# An antibody Fv against a halobacterial DUF5615 protein

The binder covered a surface of the DUF5615 domain-containing protein from Halobacteria made up of an exposed strand, neighbouring loops and short helical stretches, where acidic and nonpolar side chains lay together.

Target sequence: MRLLADENCRPAHVSALGSAGHDVKRVGALLEKGASDGAVLAAGRDTGRIVVTYDRKDFAGVTDHVGVFIADEGMAPRDVRRTVERVDRAYPSLDDVVEFLADWH

Starting Fv: VH: QVQLVQSGAEVKKPGASVKVSCKASGYKLISHPLNWMRQAPGQGLEWMGWINPGTGEITYADKFQGRVTFTLDTSISTAYMELSRLRSDDTAVYYCARSYWVFRLLIAGKWGQGTLVTVSS VL: DVVMTQSPLSLPVTLGQPASISCRSSQSLLNSRGMNVLHWYLQKPGQSPQLLIWLASVKLWGVPDRFSGSGSGTDFTLKISRVEAEDVGVYYCMQGYETPYTFGQGTKLEIK

Here is the predicted structure of the unmutated complex.
Amino acid sequence: MRLLADENCRPAHVSALGSAGHDVKRVGALLEKGASDGAVLAAGRDTGRIVVTYDRKDFAGVTDHVGVFIADEGMAPRDVRRTVERVDRAYPSLDDVVEFLADWH
Amino acid sequence: QVQLVQSGAEVKKPGASVKVSCKASGYKLISHPLNWMRQAPGQGLEWMGWINPGTGEITYADKFQGRVTFTLDTSISTAYMELSRLRSDDTAVYYCARSYWVFRLLIAGKWGQGTLVTVSS
Amino acid sequence: DVVMTQSPLSLPVTLGQPASISCRSSQSLLNSRGMNVLHWYLQKPGQSPQLLIWLASVKLWGVPDRFSGSGSGTDFTLKISRVEAEDVGVYYCMQGYETPYTFGQGTKLEIK
Repeated sequence: MRLLADENCRPAHVSALGSAGHDVKRVGALLEKGASDGAVLAAGRDTGRIVVTYDRKDFAGVTDHVGVFIADEGMAPRDVRRTVERVDRAYPSLDDVVEFLADWH
Repeated sequence: QVQLVQSGAEVKKPGASVKVSCKASGYKLISHPLNWMRQAPGQGLEWMGWINPGTGEITYADKFQGRVTFTLDTSISTAYMELSRLRSDDTAVYYCARSYWVFRLLIAGKWGQGTLVTVSS
Repeated sequence: DVVMTQSPLSLPVTLGQPASISCRSSQSLLNSRGMNVLHWYLQKPGQSPQLLIWLASVKLWGVPDRFSGSGSGTDFTLKISRVEAEDVGVYYCMQGYETPYTFGQGTKLEIK
């Protein structure tokens, strides 16, 4: 799947997703430093990329997107990979889906 | 942009049936569960049930079980709610609403404009 | 069925003043994952309901900062810190904990 990793995403998490064959870009590749949450969501929508973030508070209430995965910073990289793939299989579309990956172990 | 456009107002006699349509645009109808609600004039909201077109699952609220049917025509991106054996207390505005998925919970987020159904003799 | 009880049912407010709406459920809405499955809707005059807050306290993006939700279990509150003219309408709480999903009676907010 196509993913957009928040600037704070651990390199190990991004690498695990990339190694699984996902097309992962970091926010810094698309947007200026300090971009708003709205700009991140718009970039995800405009590029067809699901946002991956650790920021539950700022992203739990978002709408009008192609998917948001909220990871726990402490998750093992293999578990980030497994849970992303489980969420993807569970929904016929990820549009306007917000999921906390730790719930999908 | 997601839109849900419903069919026009209807006047029915007691004992008849009504079929309200809900046409979706800006998303694929099959990709999200759809709720049906109603609101009697001057009163509150009542959930009638939902259809999950991705899984084929349908849940009717017990009050409407046996009188209501939810269907889809995906070729024209349209959902239908049919209510049979109408009574005067079925007079209400009927709404369709698309769900959001948040933490494996379904929440009715985007609503149609509503369809007034009047049941009178 | 879970009964949802709102108070007050009518809420006249002076422009710029705070408003508070209470919602009480007949059983706990706290699920096994620690989430309160309680949502708030606003139905403006002549419009369909619009979602404001989900899971008791999670404000939808784009909803003004003057809105906030709180509470847990059976007691929930929607607050508007400074009422504006566009806030007029009927506010509903809704439980999504178990089917059939149920709404409160509504609270009509008006500017006096």

All structures were predicted by computer, and all outcomes were calculated from their interfaces rather than measured. Numbering is sequential along each chain, and binder residues are labelled VH or VL. Each candidate was compared with the baseline, the best design up to that point.

## CDR-H3 and the surrounding contacts

VH Tyr100Val improved predicted binding. In CDR-H3, the tyrosine had rested against target Thr63 and Asp96, whereas valine touched only Asp96. The contacts alone did not explain the gain, though a β-branched residue may suit this stretch of the loop. The replacement entered the baseline.

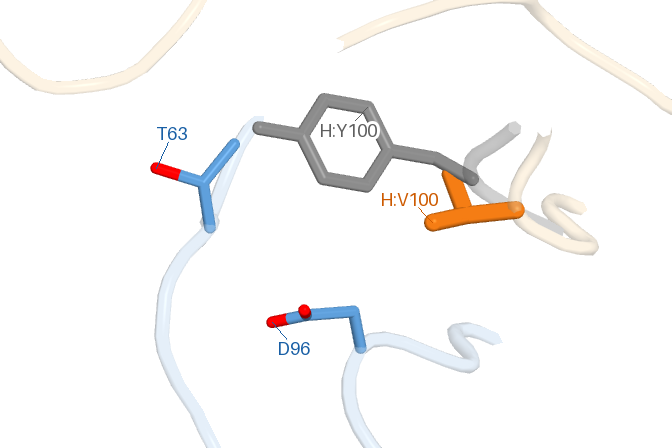
VH Tyr100Val, with the old side chain in gray, the new one in orange, and target Thr63 and Asp96 in blue. Each close-up shows one of several predicted models, with close polar atoms joined by dashes; some don't hold up in repeat predictions, and the text doesn't count them.

VH Arg104Gly + VL Val58Asn greatly reduced predicted binding. The arginine had hydrogen-bonded through its backbone to target Glu99, bonded to the backbone of target Asp103 and lain against target Trp104. The valine, in CDR-L2, had touched target Ala60. The candidate could not be placed reliably on the target, and the two effects could not be separated.

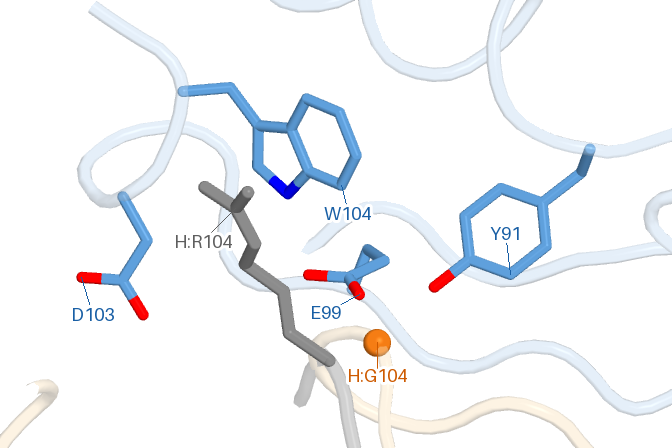
VH Arg104Gly near target Tyr91, Glu99, Asp103 and Trp104.

With VH His32Asp + VH Arg104Asn, the modelled interaction got much weaker. The histidine, in CDR-H1, had hydrogen-bonded to the backbone of target Asp95. No dependable arrangement emerged for the new complex. Adding a negative charge while removing a positive one plausibly suited this acidic surface poorly.

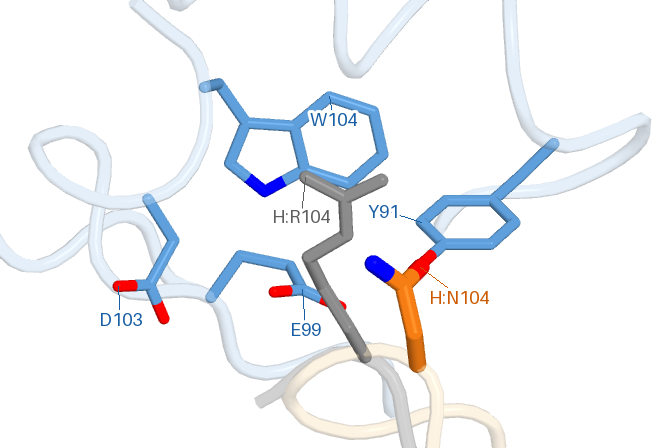
VH Arg104Asn laid onto the earlier design's pose, with target Tyr91, Glu99, Asp103 and Trp104.

VL Arg33Tyr was predicted to diminish binding. This CDR-L1 arginine had formed a salt bridge with target Asp103. Tyrosine still reached the aspartate, but a neutral ring apparently did not make up for the lost charge pairing.

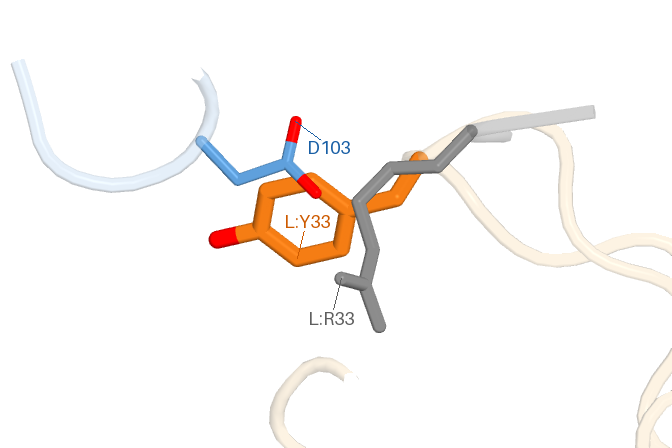
VL Arg33Tyr beside target Asp103.

Predicted binding was far weaker for VH Val102Phe + VL Val58Asn. VH Val102 had only grazed target Ala60, Val98 and Glu99, while VL Val58 sat against target Ala60. The new binding geometry was uncertain, so added bulk at one site, added polarity at the other, or both could have been responsible.

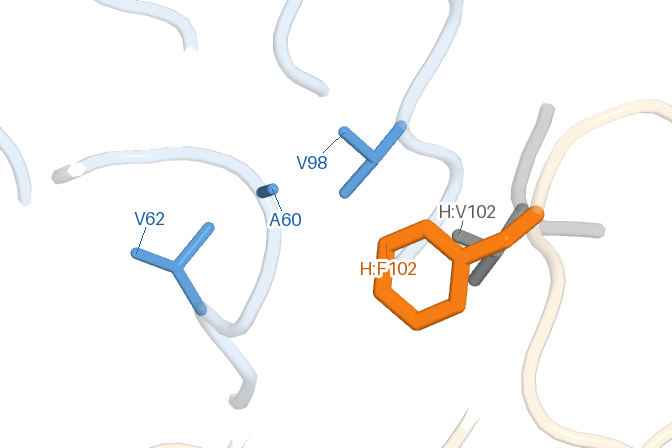
VH Val102Phe superimposed on the earlier design's pose, with target Ala60, Val62 and Val98.

## The heavy chain along the target's Pro92 loop and adjoining strand

VH His32Arg sharply reduced predicted binding. Histidine had bonded to the backbone of target Asp95, but with arginine the complex had no trustworthy placement. A positive charge near target Asp95 and Asp96 was evidently not enough, perhaps because the site favored histidine's compact shape.

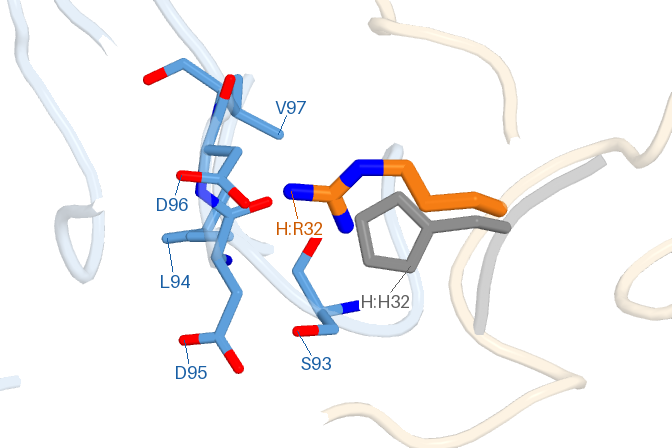
VH His32Arg laid onto the earlier design's pose, alongside target Ser93 through Val97.

VH Gly54Tyr + VH Gly109Asn made the modelled interaction stronger. Neither glycine had kept a consistent contact with the target. The new CDR-H2 tyrosine leaned on target Pro92, a commonly favorable pairing of rings, while the CDR-H3 asparagine still made no lasting contact. Their contributions were not isolated, and both joined the baseline.

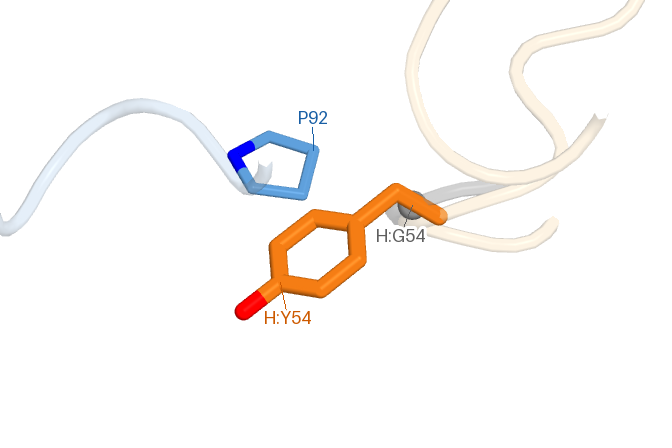
VH Gly54Tyr next to target Pro92.

On its own, VH Val102Phe left predicted binding much weaker. In this baseline the valine nestled against target Val98, and the phenylalanine candidate could not be positioned with confidence. The ring may have been too large for the space beside the strand.

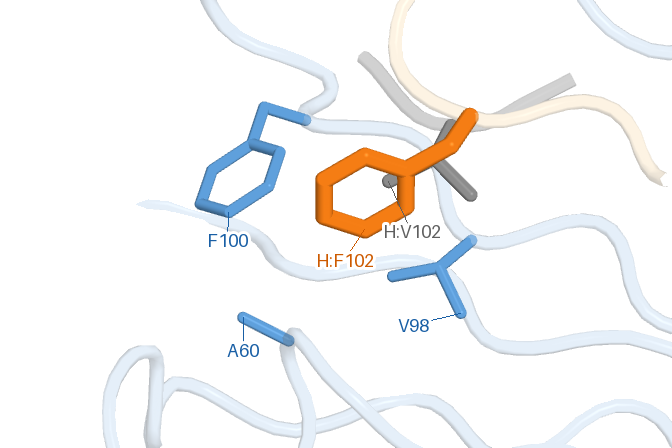
VH Val102Phe with target Ala60, Val98 and Phe100.

VH Arg104Gly alone was predicted to diminish binding severely. Glycine kept the backbone hydrogen bond to target Glu99 and added one to target Tyr91, but lost target Asp103 and Trp104. VL Arg33 gained a salt bridge with target Glu99 and packing against target Asp103. These adjustments apparently could not replace the long VH arginine side chain.

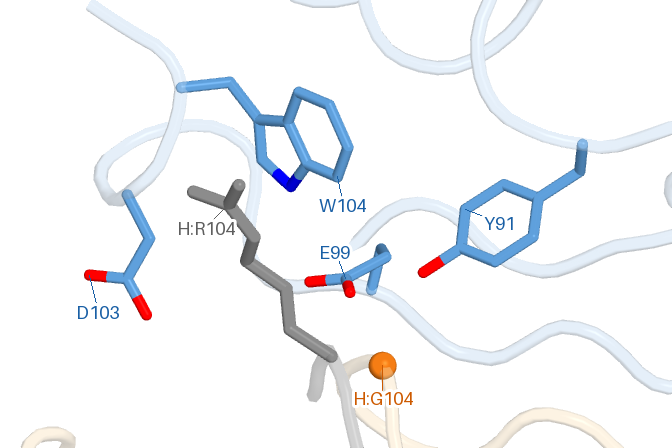
VH Arg104Gly among target Tyr91, Glu99, Asp103 and Trp104.

After VH Tyr54Phe, predicted binding was essentially unchanged. Phenylalanine met target Pro92 as tyrosine had, suggesting that the hydroxyl contributed little. The baseline kept tyrosine.

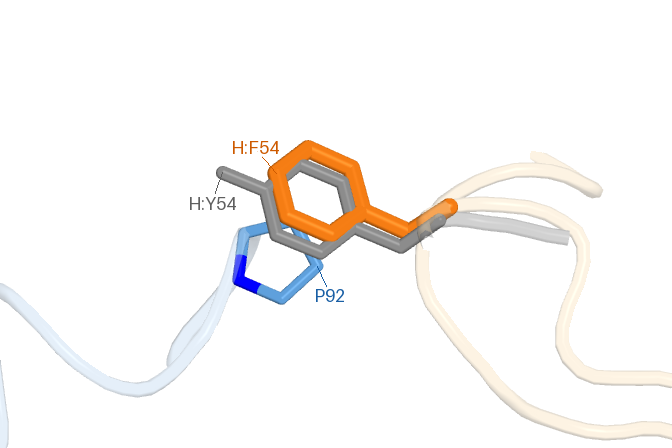
VH Tyr54Phe beside target Pro92.

The modelled interaction got far weaker with VH Arg104Asn. Asparagine retained the backbone bond to target Glu99 and the contact with target Trp104, and it hydrogen-bonded to target Tyr91. The bond to the backbone of target Asp103 disappeared, although VL Arg33 gained packing against that residue. As with glycine, the likely deficit was arginine's reach and charge.

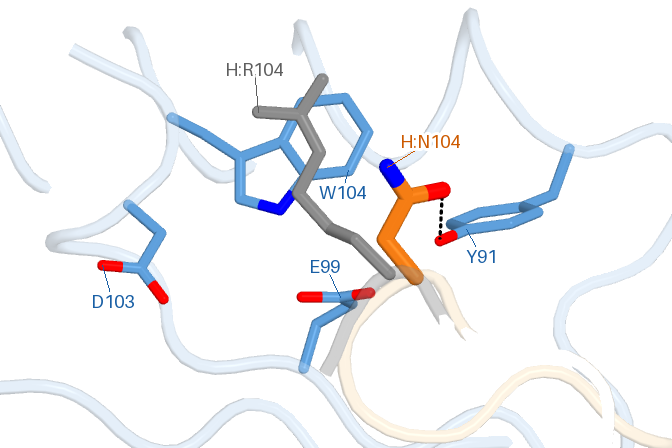
VH Arg104Asn with target Tyr91, Glu99, Asp103 and Trp104.

VH Tyr54Ile reduced predicted binding by a wide margin. Isoleucine still touched target Pro92, so no missing partner accounted for the drop. Since phenylalanine had been tolerated, a flat aromatic face probably fitted the proline better than a branched aliphatic group.

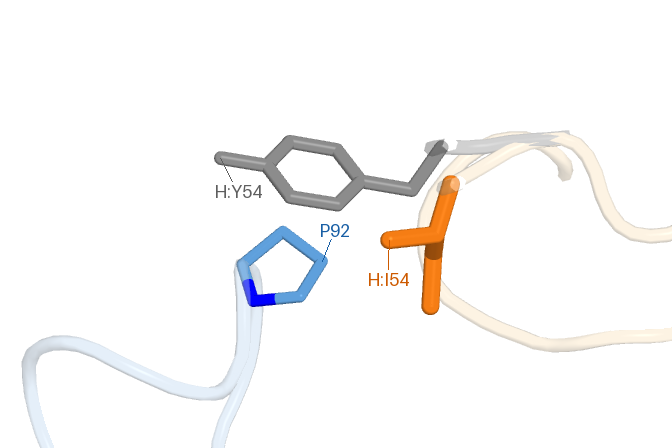
VH Tyr54Ile near target Pro92.

For VH Val102Trp, predicted binding was much weaker. Tryptophan contacted target Val98 just as valine had and found no additional partner. Together with the phenylalanine result, this suggested that large rings strained the fit of CDR-H3 against the strand.

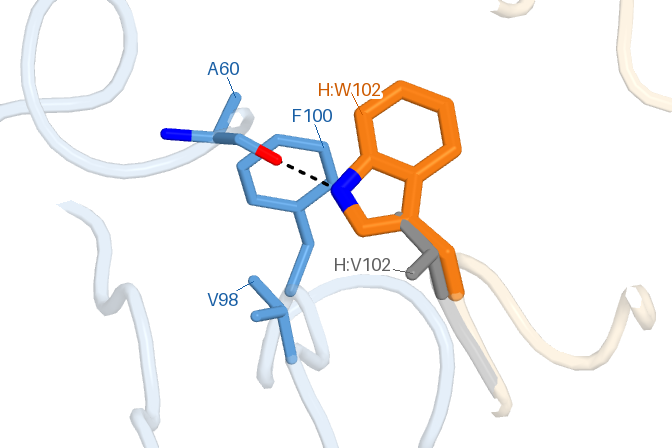
VH Val102Trp alongside target Ala60, Val98 and Phe100.

## Around target Phe100 and Asp103

VL Met35Tyr was predicted to boost binding greatly. The CDR-L1 methionine had made no persistent contact, whereas tyrosine both hydrogen-bonded to target Asp103 and lay against it. VH Arg104 and VL Arg33 also gained packing against that aspartate, although VL Arg33 lost its salt bridge. A rigid ring carrying a hydrogen-bond donor seemed well suited to enclosing the acidic residue. This candidate became the baseline.

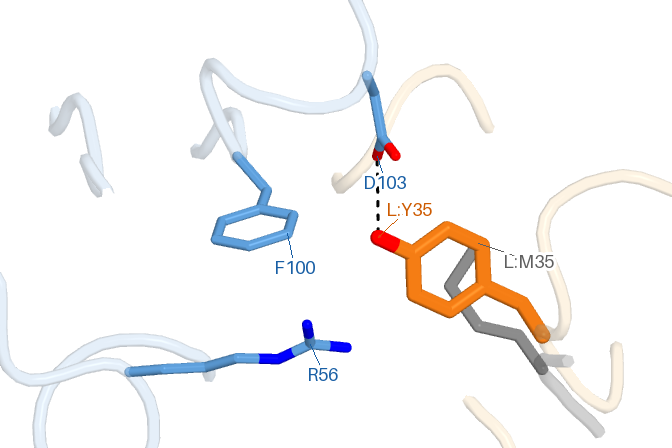
VL Met35Tyr with target Arg56, Phe100 and Asp103.

VH Val102Ile + VH Phe103Asn made the modelled interaction far weaker. Isoleucine preserved the contact with target Val98. The phenylalanine had been seated among target Ala60, Ile70, Val98, Glu99 and Phe100. Asparagine kept only Phe100 from that packing, while retaining the backbone pairing with target Val98 and adding a backbone bond to target Glu99.

Nearby, VH Arg104, VL Arg33 and VL Tyr35 lost their packing against target Asp103, though VL Arg33 regained its salt bridge and VL Tyr35 reached target Phe100. Vacating the nonpolar patch was a plausible cause, but neither replacement was tested alone.

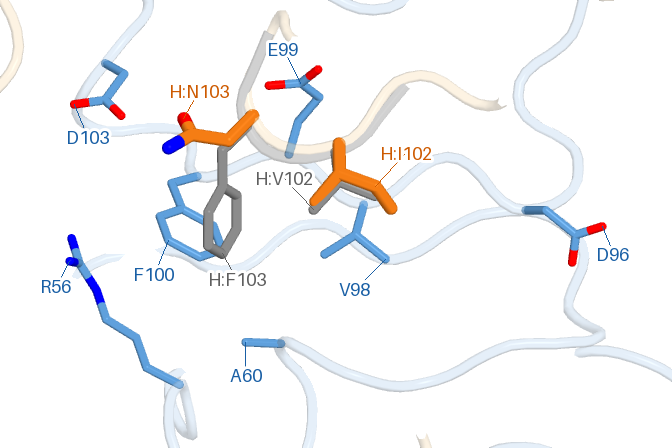
VH Val102Ile + VH Phe103Asn near target Ala60, Val98, Glu99, Phe100 and Asp103.

Predicted binding was heavily reduced by VH His32Ile + VH Phe103Tyr. Isoleucine gave up the histidine's hydrogen bond and packing with target Asp95. Tyrosine kept most of the phenylalanine's contacts and bonded to the backbone of target Ala60, but no longer touched target Ile70. VH Arg104 lost packing against target Asp103, while VH Lys110 gained a salt bridge with target Asp64 and VL Trp54 reached target Thr63. The cost could have come from the missing histidine, a hydroxyl in nonpolar surroundings, or both.

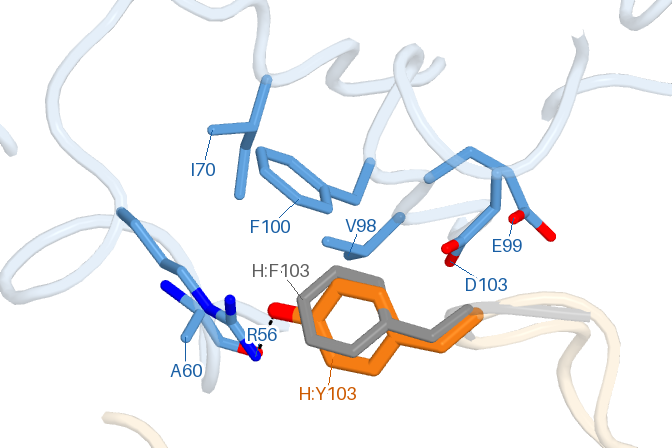
VH Phe103Tyr among target Ala60, Ile70, Val98, Glu99 and Phe100.

With VH Phe103Lys, predicted binding was far weaker. Lysine formed a salt bridge with target Asp103 and a backbone bond to target Glu99, but of the ring's packing partners it kept only target Phe100. The backbone pairing with target Val98 vanished, as did the packing of VH Arg104, VL Arg33 and VL Tyr35 around target Asp103. A new charge pair seemed a poor exchange for a well-seated hydrophobic ring.

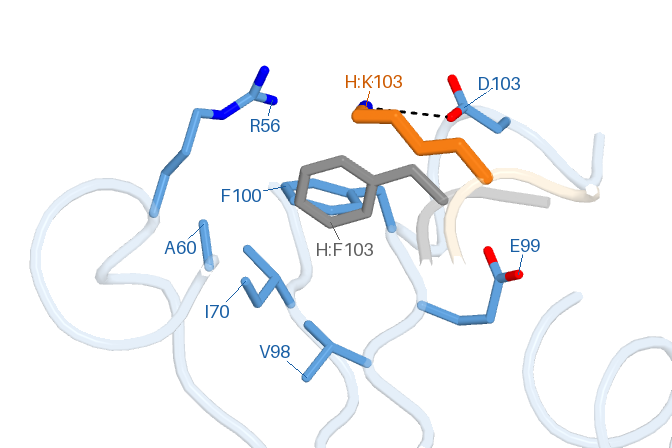
VH Phe103Lys with target Ala60, Ile70, Val98, Glu99, Phe100 and Asp103.

## The whole interface

The best design carried VH Gly54Tyr + VH Tyr100Val + VH Gly109Asn + VL Met35Tyr, and its predicted binding was far stronger than that of the starting Fv. Its interface was modelled with confidence.

Final Fv: VH: QVQLVQSGAEVKKPGASVKVSCKASGYKLISHPLNWMRQAPGQGLEWMGWINPYTGEITYADKFQGRVTFTLDTSISTAYMELSRLRSDDTAVYYCARSVWVFRLLIANKWGQGTLVTVSS VL: DVVMTQSPLSLPVTLGQPASISCRSSQSLLNSRGYNVLHWYLQKPGQSPQLLIWLASVKLWGVPDRFSGSGSGTDFTLKISRVEAEDVGVYYCMQGYETPYTFGQGTKLEIK

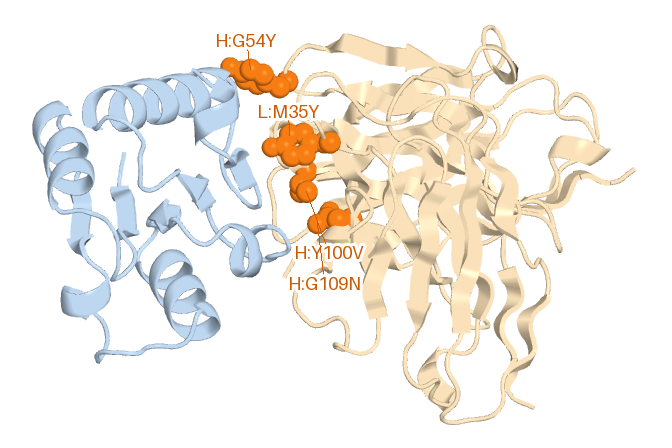
The final complex, with the target in pale blue, the binder in pale orange and side chains that differ from the start as orange spheres.

The predictions favored a CDR-H3 that ran along the target's strand, with the backbones of VH Trp101 and VH Phe103 bonded to target Val98. Within that loop they preferred compact valines at VH 100 and 102, phenylalanine at VH 103 for the patch around target Ala60 and Ile70, and arginine at VH 104 to reach target Asp103 and Trp104.

Around this core, they favored histidine at VH 32, an aromatic ring at VH 54 against target Pro92, and tyrosine at VL 35 with arginine at VL 33 beside target Asp103. The salt bridge from VH Arg98 to target Asp96 persisted, as did the contacts of VL Trp54, Val58, Leu60 and Trp61 around target Ala60 to Thr63, but none was tested individually.

The replacements to avoid, by these predictions, were large rings at VH 102, lysine at VH 103, short side chains at VH 104, arginine at VH 32 and isoleucine at VH 54. Although the surface was acidic, added positive charge did not appear to substitute for a close fit.